A tryptophan on a helix, in a neighborhood full of aspartates and glutamates, is the landmark of this site. The target is a DUF2750 domain-containing protein from Ferrimonas, possibly just one domain of it, and the binder is a nanobody.

Target sequence: MINMNTVSDTVKRFVDATFEGRGFWGLTKGDEWVICDSAQFENADVLPLWSSESAAREHCVEEWEEYEVAMIPLEDFFEIWLNELNQDGVLIGCDWQLSLDGEEIDAMELAKLYQA

Starting nanobody: QVKLEESGGGLVQAGGSLRLSCAASGSLILVKSLGWFRQAPGKEREFVADIYLGDGDTYYADSVKGRFTIYRDNYKNTVYLQMNSLKPEDTAVYYCNAEKRSRGREYWGQGTQVTVSS

Structure prediction before any mutation:
Amino acid sequence: MINMNTVSDTVKRFVDATFEGRGFWGLTKGDEWVICDSAQFENADVLPLWSSESAAREHCVEEWEEYEVAMIPLEDFFEIWLNELNQDGVLIGCDWQLSLDGEEIDAMELAKLYQA
Amino acid sequence: QVKLEESGGGLVQAGGSLRLSCAASGSLILVKSLGWFRQAPGKEREFVADIYLGDGDTYYADSVKGRFTIYRDNYKNTVYLQMNSLKPEDTAVYYCNAEKRSRGREYWGQGTQVTVSS
């Protein structure tokens, strides 16, 4: 669990950018969203999201070449996604680079950062 | 939360056809497939057919291959099961199922009765 007082600069910038842009960008094929295994926790799933369309589109390569970029509006995230992600224990990957090494944060912990 | 509502069940004579509908309301954000299971009295619930939301691939139980067809209306978030050449052994309560990508969790509808008379 990430301590609120030690949230990384990457997550802070992700929060600011997604708030300002009013949404999150993820990868889809049809109606299916990309879900990855957590690098940090055994048996945990991660929903990788990006703060800009162009950042997400850079990941439509190799195994994700056939995927499309789609936006999750900020209100949809809080009204619909958050409850589903929390129930399933799905973490959020925040602006991962092509190495796919990056910040993973609990969805509810991420949500708290939007109320500051 | 996904809510699944089945319809289209009823009484039909052997050799006849029936189309079941499953309307999904709410969000399909973590769902990987929609499908149908059935349960006859005194028997275990068994898989019938499903369709994957990513690539649209379909899969069928051996007992229904060639007779049943599953397909989806993307605009209405509705999945259909076209059942042809029905047999008395197809008599069951048919359940719509949504399987989530994360940890294999599922949603179930309340079921619709299909009765095939000989």
């Amino acid at each position: 669990m990430i301590n609120m007082n030690t949230v990384s600069d990457t997550v802070k910038r992700f929060v600011d950018a997604t708030f300002e842009g009013r949404g999150f960008w993820g990868l889809t094929k049809g109606d299916e969203w990309v879900i990855c295994d957590s690098a940090q926790f055994e048996n945990a799933d991660v929903l990788p999201l990006w703060s800009s369309e162009s950042a997400a589109r850079e990941h439509c390569v190799e195994e994700w070449e056939e995927y499309e970029v789609a936006m999750i509006p900020l209100e949809d995230f809080f009204e619909i996604w958050l409850n589903e992600l929390n129930q399933d224990g799905v973490l959020i990957g925040c602006d991962w680079q092509l190495s796919l090494d990056g910040e993973e944060i609990d969805a509810m912990e991420l949500a708290k950062l939007y109320q500051a | 939360q996904v809510k699944l509502e089945e319809s289209g069940g009823g009484l039909v004579q052997a050799g006849g056809s029936l189309r079941l509908s499953c309307a999904a309301s709410g969000s399909l954000i973590l769902v990987k497939s929609l499908g149908w299971f059935r349960q006859a009295p005194g028997k275990e619930r068994e898989f019938v057919a499903d369709i994957y939301l990513g690539d649209g691939d379909t899969y069928y139980a051996d007992s229904v291959k060639g007779r049943f067809t599953i397909y989806r209306d993307n605009y209405k978030n509705t999945v259909y099961l076209q059942m042809n050449s029905l047999k008395p052994e197809d008599t069951a309560v048919y359940y719509c199922n949504a399987e989530k990508r994360s940890r294999g969790r599922e949603y179930w509808g309340q079921g619709t009765q299909v009765t095939v008379s000989s």

Numbering runs sequentially along each chain and follows no antibody scheme. Every structure and effect described here comes from computer predictions of the complex, with nothing measured.

The tryptophan is target Trp81. At the outset, the nanobody's CDR1 lies against it and the nearby Glu84 and Asp88, CDR2 meets the target loop carrying Asp31 and Glu32, and CDR3 reaches both regions. Each candidate is compared with the parent sequence, meaning the best design up to that point.

## Candidate 1: S102Y

Ser102, in CDR3, rests against target Asp88 and hydrogen bonds to it. In simulations of the complex, the S102Y variant is predicted to bind less favorably than the parent sequence. No reliable pose emerges, so we can only infer that the aromatic ring is too bulky here.

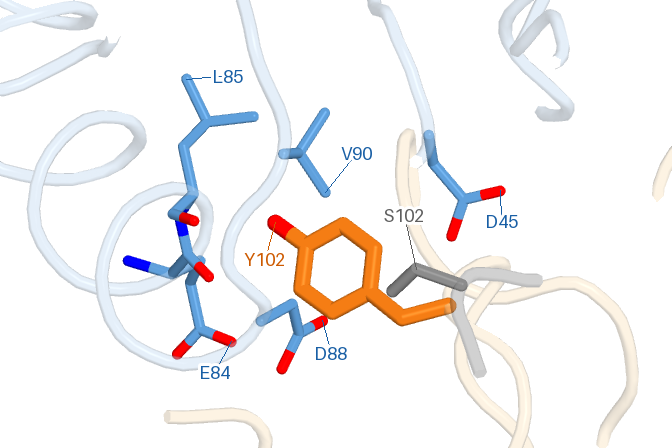
S102Y laid onto the parent's pose near target Asp45, Glu84 and Asp88, with the old side chain gray, the new one orange and target residues blue. Only one of the repeated predictions is pictured each time, with dashes for its possible hydrogen bonds; the text goes by what most predictions agree on, which may be fewer bonds.

## Candidate 2: E106D

Glu106, in CDR3, makes no lasting contact with the target. Our calculations indicate that E106D strongly favors complex formation, and it enters the parent sequence.

Asp106 makes no lasting contact either, but its neighbors change partners. Binder Arg103 gains contact with target Asp45 and a hydrogen bond to the Ala44 backbone. Binder Lys100 loses its salt bridge to target Glu84, and binder Arg105 loses its bonds to target Gln87 and Asp88. The shorter side chain probably acts indirectly, by changing how the loop sits.

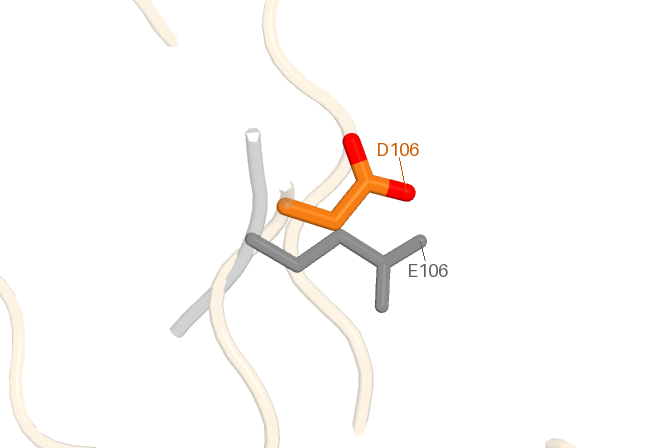
E106D, with no target residue close enough to draw.

## Candidate 3: I29V, G54S and K100I

Binder Ile29 leans on target Trp81 and Glu84, Gly54 grazes the target's Lys29 to Glu32 loop, and Lys100 forms a salt bridge with target Asp88. Grafting I29V, G54S and K100I onto the parent sequence is predicted to loosen its grip greatly. The model cannot place this variant with confidence, and with all three CDRs altered, no single mutation can be blamed.

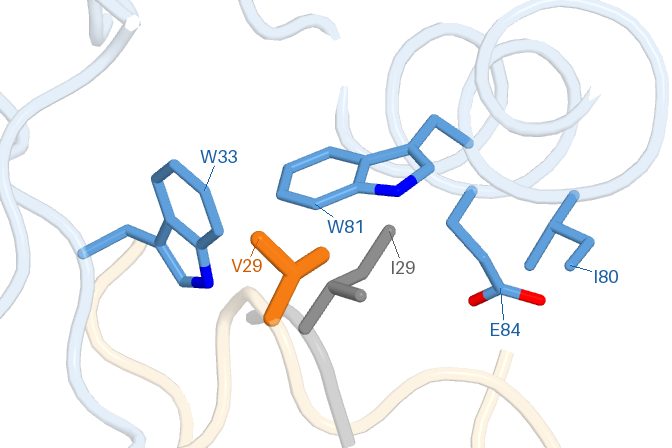
I29V beside target Trp33, Ile80, Trp81 and Glu84.

## Candidate 4: R103L

Arg103, in CDR3, forms salt bridges with target Asp37 and Asp45, lies against Asn43, and hydrogen bonds to the Ala44 backbone. Should R103L be made, recognition of the target is expected to deteriorate sharply. No dependable pose remains. Leucine offers neither charge nor side-chain hydrogen bonds, which probably leaves this acidic patch without a suitable partner.

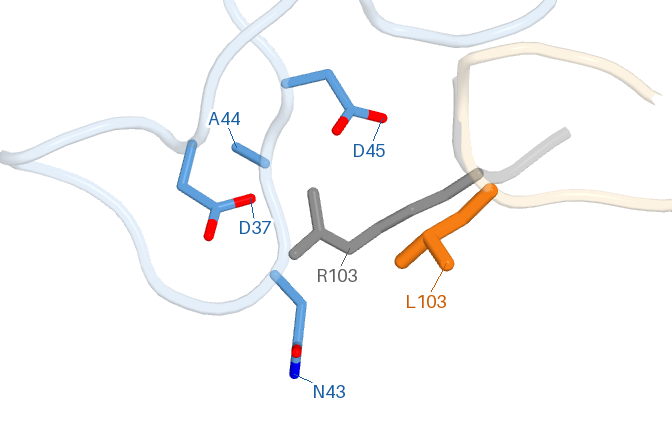
R103L laid onto the parent's pose near target Asp37, Asn43, Ala44 and Asp45.

## Candidate 5: S27D

Ser27, in CDR1, only brushes target Ile80. The predicted effect of S27D is weaker binding. Asp27 sits more closely against Ile80, but a carboxylate is a poor match for a hydrophobic side chain, and extra negative charge may be unwelcome near this acidic helix.

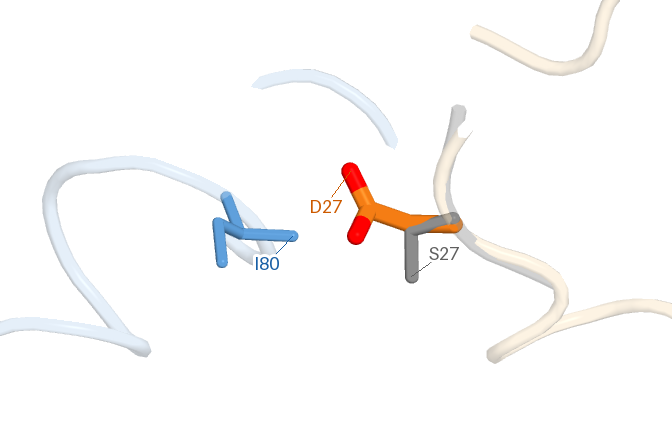
S27D next to target Ile80.

## Candidate 6: R103H

R103H replaces the arginine that bridges target Asp37 and Asp45. Predicted binding goes down, though less steeply than with leucine. His103 still touches target Asn43 and hydrogen bonds to Asp45, and binder Gly54 gains a backbone hydrogen bond to target Glu32. Both salt bridges and the Ala44 bond are gone, however. Histidine, shorter and mostly uncharged, seems to do only part of arginine's job.

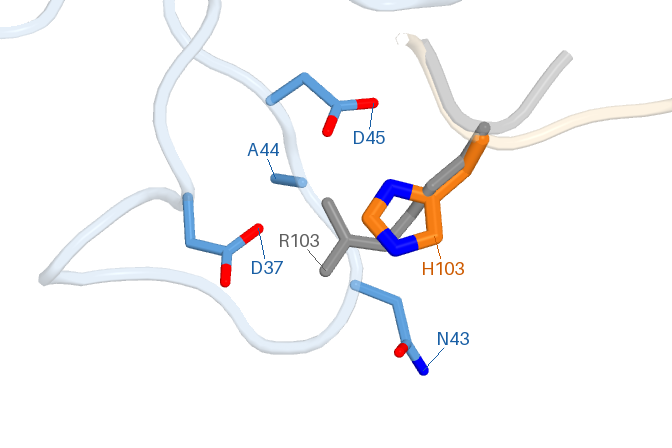
R103H among target Asp37, Asn43, Ala44 and Asp45.

## Candidate 7: S27A, K100Q and G104M

Binder Ser27 lightly touches target Ile80, while Lys100 pairs with target Asp88 and Gly104 skims that same aspartate. In simulations, the variant with S27A, K100Q and G104M is predicted to bind far less favorably than the parent sequence. Its placement is uncertain. Losing the lysine's charge is a plausible cause, but the three mutations cannot be separated.

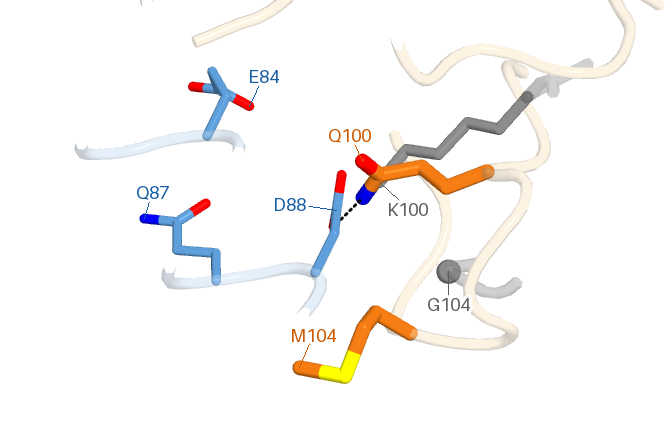
K100Q and G104M near target Glu84, Gln87 and Asp88.

## Candidate 8: K100G

K100G alone removes the CDR3 side chain that lies along target Asp88 and forms a salt bridge with it. The calculations indicate that this strongly disfavors complex formation, and they yield no trustworthy pose. Glycine may also make the loop floppier, but the lost positive charge is the simplest explanation that also fits the isoleucine and glutamine variants.

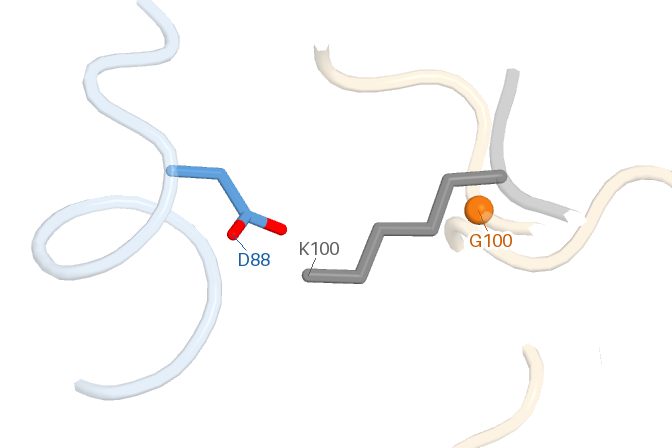
K100G beside target Asp88.

## Candidate 9: G54Y, R101T and G104K

Binder Gly54 and Gly104 sit at the fringes of the target's Glu32 loop and Asp88, respectively. Arg101 touches target Ile35, forms a salt bridge with Glu32 and hydrogen bonds to the Trp33 backbone. Grafting on G54Y, R101T and G104K loosens the modelled grip considerably. Without a credible pose, we cannot tell whether the cost comes from replacing the glycines, shortening residue 101, or both.

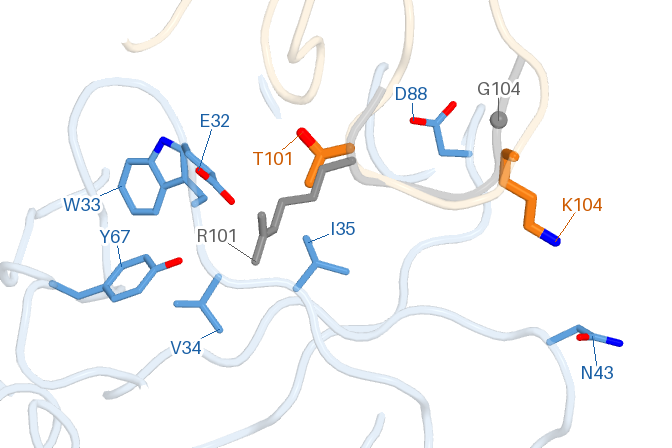
R101T and G104K with target residues including Glu32, Trp33, Ile35 and Asp88.

## Candidate 10: G54R

Gly54, in CDR2, makes glancing contact with target Lys29, Gly30 and Glu32. Should G54R be made, predicted recognition deteriorates severely, and the model settles on no clear pose. Acidic neighbors evidently do not guarantee a home for arginine. This spot may lack room for a side chain or need glycine's backbone freedom, and either would fit the serine and tyrosine variants too.

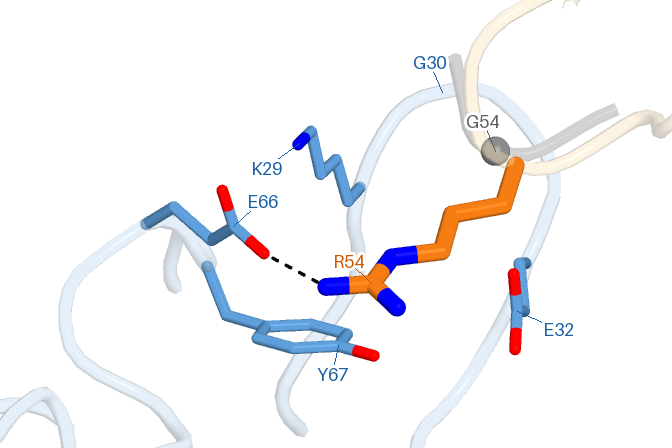
G54R near target Lys29, Gly30, Glu32, Glu66 and Tyr67.

## Candidate 11: R101Q

Arg101, in CDR3, lies across target Glu32 and Ile35, with a salt bridge to the former and a hydrogen bond to the Trp33 backbone. The expected effect of R101Q is stronger binding, so it joins the parent sequence.

Gln101 gives up the salt bridge but keeps the packing and the hydrogen bond. We infer that these matter more than charge here, perhaps because a neutral amide is less costly to strip of water.

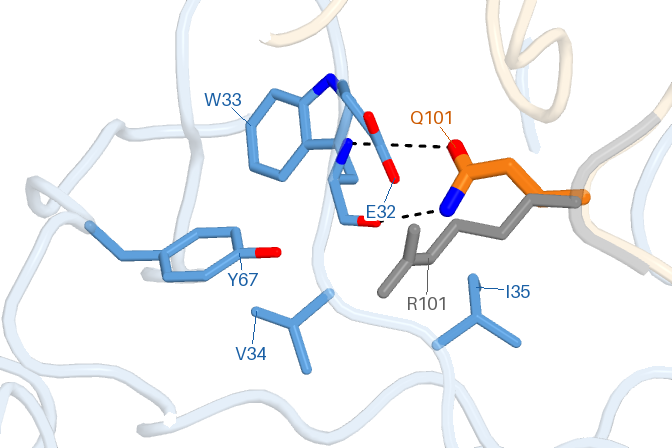
R101Q beside target Glu32, Trp33, Val34, Ile35 and Tyr67.

## Candidate 12: G54N, D55E and Q101E

In CDR2, Gly54 and Asp55 just reach the target's Lys29 loop, while Gln101 in CDR3 hydrogen bonds to the target's Trp33 backbone. With G54N, D55E and Q101E together, computed binding falls steeply, and no convincing pose is found. Glutamate at 101 could repel target Glu32, but Gly54 is also replaced, so the cause stays unresolved.

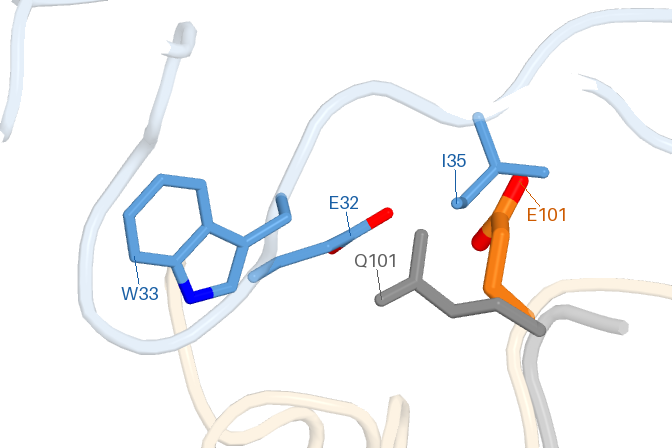
Q101E laid onto the parent's pose near target Glu32, Trp33 and Ile35.

## Candidate 13: S102A

S102A removes the CDR3 hydroxyl that hydrogen bonds to target Asp88. In simulations, the variant is predicted to bind about as favorably as the parent sequence, which is retained. Ala102 nestles against target Asp45 and Asp88, and binder Leu30 shifts from target Glu84 and Leu85 to Trp81. Taken with the tyrosine result, this suggests that small size matters more at 102 than the hydrogen bond.

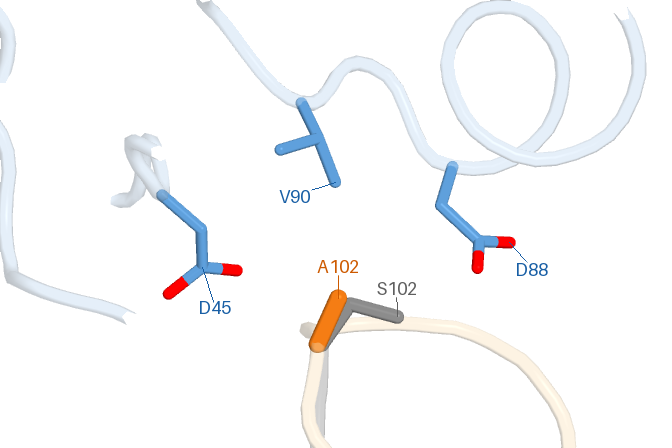
S102A among target Asp45, Asp88 and Val90.

## Candidate 14: L53F, S102A and R105L

Binder Leu53 rests on target Asp31, their backbones hydrogen bonded. Ser102 bonds to target Asp88, and Arg105 now has no regular partner. Our calculations indicate that L53F, S102A and R105L together favor complex formation, and all three pass into the parent sequence.

Phe53 preserves the Asp31 contacts, while Ala102 and Leu105 both touch Asp88. Binder Leu30 trades target Glu84 and Leu85 for Trp33 and Trp81, binder Ser27 reaches target Glu84, and binder Tyr107 loses a hydrogen bond to it. Better hydrophobic packing may explain the gain. S102A was neutral alone, but the credit cannot be assigned to either of the others individually.

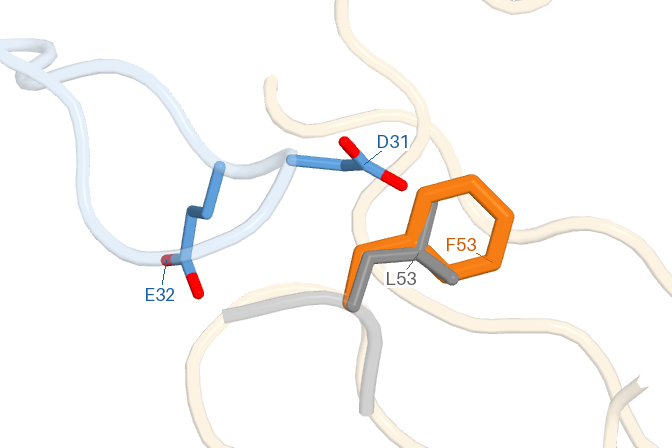
L53F beside target Asp31 and Glu32.

## Candidate 15: S33A

Ser33, in CDR1, has no persistent contact with the target. Grafting S33A onto the parent sequence is predicted to loosen its grip markedly. Ala33 has no such contact either, yet binder Leu30 slips from the two target tryptophans back to Glu84 and Leu85, and binder Lys100 loses a regained salt bridge to Glu84. The effect appears indirect, perhaps through the way CDR1 is held.

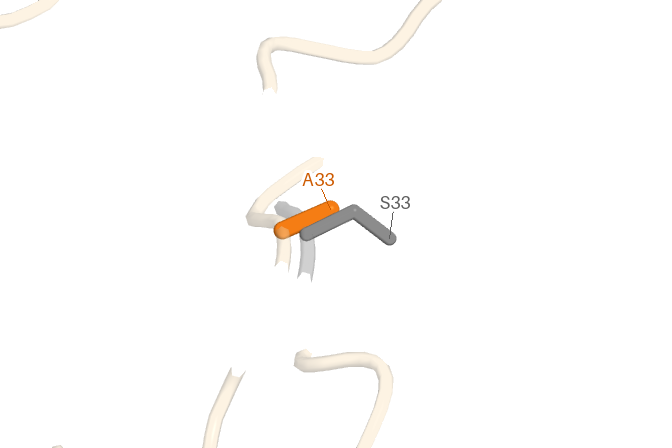
S33A, with no target residue near enough to show.

## Candidate 16: V31T, S33A and Y52N

Binder Val31 grazes target Asp31, while Ser33 and Tyr52 make no sustained contact. Should V31T, S33A and Y52N be made together, recognition is expected to continue roughly unaltered, so the parent sequence stands.

Thr31 still grazes Asp31, and Asn52 just reaches target Glu32. Binder Leu30 adds target Leu85 without leaving the tryptophans. The companion mutations apparently offset S33A, though the contacts do not reveal how.

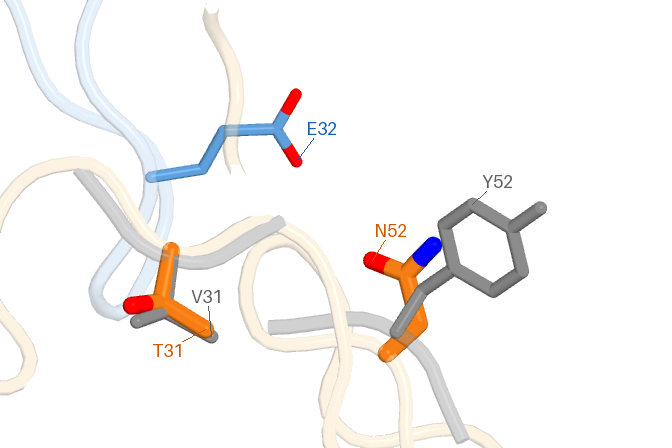
V31T and Y52N near target Glu32.

## Candidate 17: S27M, V31T and R103E

Binder Ser27 lies against target Glu84, Val31 brushes target Asp31, and Arg103 bridges target Asp37 and Asp45. The computed effect of S27M, V31T and R103E is weaker binding.

Met27 contacts target Ile80, which binder Ile29 leaves, and Thr31 skims target Glu32 and Glu84. Glu103 keeps only its backbone hydrogen bond to Asp45. The lost salt bridges are the leading suspect, although the contacts do not explain why this charge reversal, in company, costs less than leucine alone.

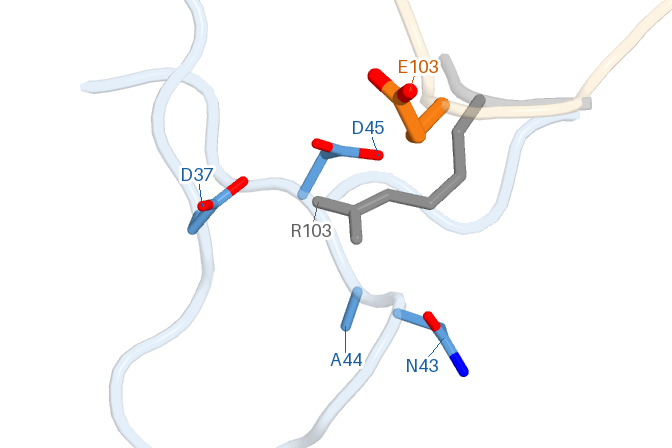
R103E among target Asp37, Asn43, Ala44 and Asp45.

## Candidate 18: S27Y, L30I and D55N

Binder Ser27 touches target Glu84, Leu30 fits against target Trp33, Ile35 and Trp81, and Asp55 now forms a salt bridge with target Lys29. With S27Y, L30I and D55N, predicted binding drops heavily, leaving no well-defined pose. Added bulk at 27, altered branching at 30 and lost charge at 55 could each contribute.

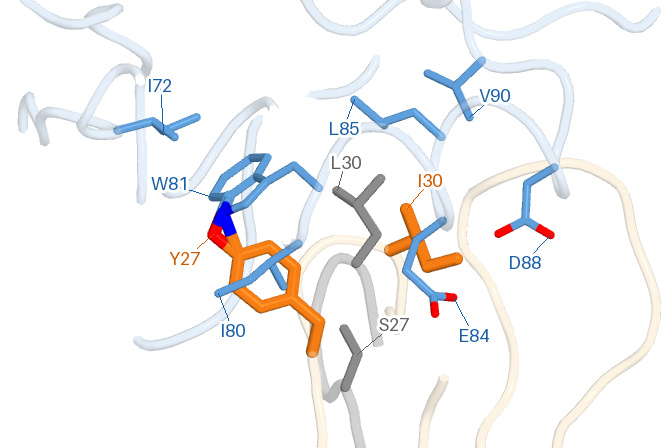
L30I and S27Y near target residues including Ile80, Trp81, Glu84 and Leu85.

## What the target wants

The best design overall is candidate 14, carrying L53F, R101Q, S102A, R105L and E106D. It has a confidently modelled interface and is predicted to bind far better than the starting nanobody.

Final nanobody: QVKLEESGGGLVQAGGSLRLSCAASGSLILVKSLGWFRQAPGKEREFVADIYFGDGDTYYADSVKGRFTIYRDNYKNTVYLQMNSLKPEDTAVYYCNAEKQARGLDYWGQGTQVTVSS

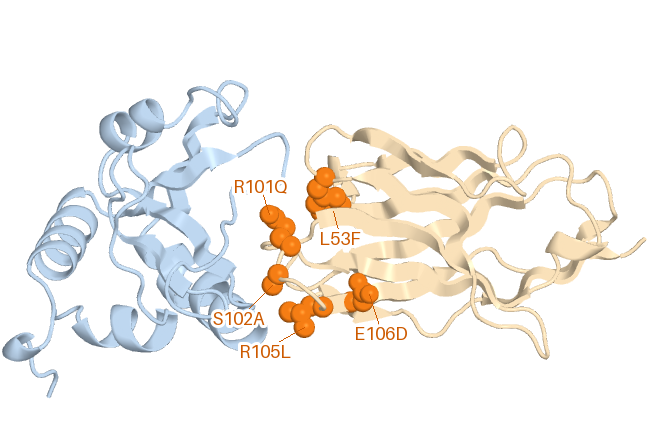
The final complex, with the target pale blue, the binder pale orange and the side chains that differ from the start as orange spheres.

The predictions favor positive charge at two particular CDR3 positions: Arg103 for target Asp37 and Asp45, and Lys100 for target Glu84 and Asp88. At binder position 101 they prefer neutral glutamine, which lies on target Ile35 and hydrogen bonds to the Trp33 backbone. Position 102 suits a small residue, either serine or alanine, and 106 does better with aspartate than glutamate despite lying outside the interface.

In the favored model, binder Ile29 and Leu30 cover the hydrophobic patch around target Trp81. CDR2 holds the target's Lys29 to Glu32 loop through the backbones of Phe53 and Gly54 and the charge of Asp55, helped by a salt bridge from framework Arg72 to target Asp31. Apart from Gly54, these residues were never varied alone, so their individual importance is less certain.

The predictions argue against replacing binder Lys100, Arg103 or Gly54, against bulk at 102 or aspartate at 27, and against changing Ser33 to alanine by itself. Although this target is acidic, they favor positive charge selectively, with snug neutral side chains in between.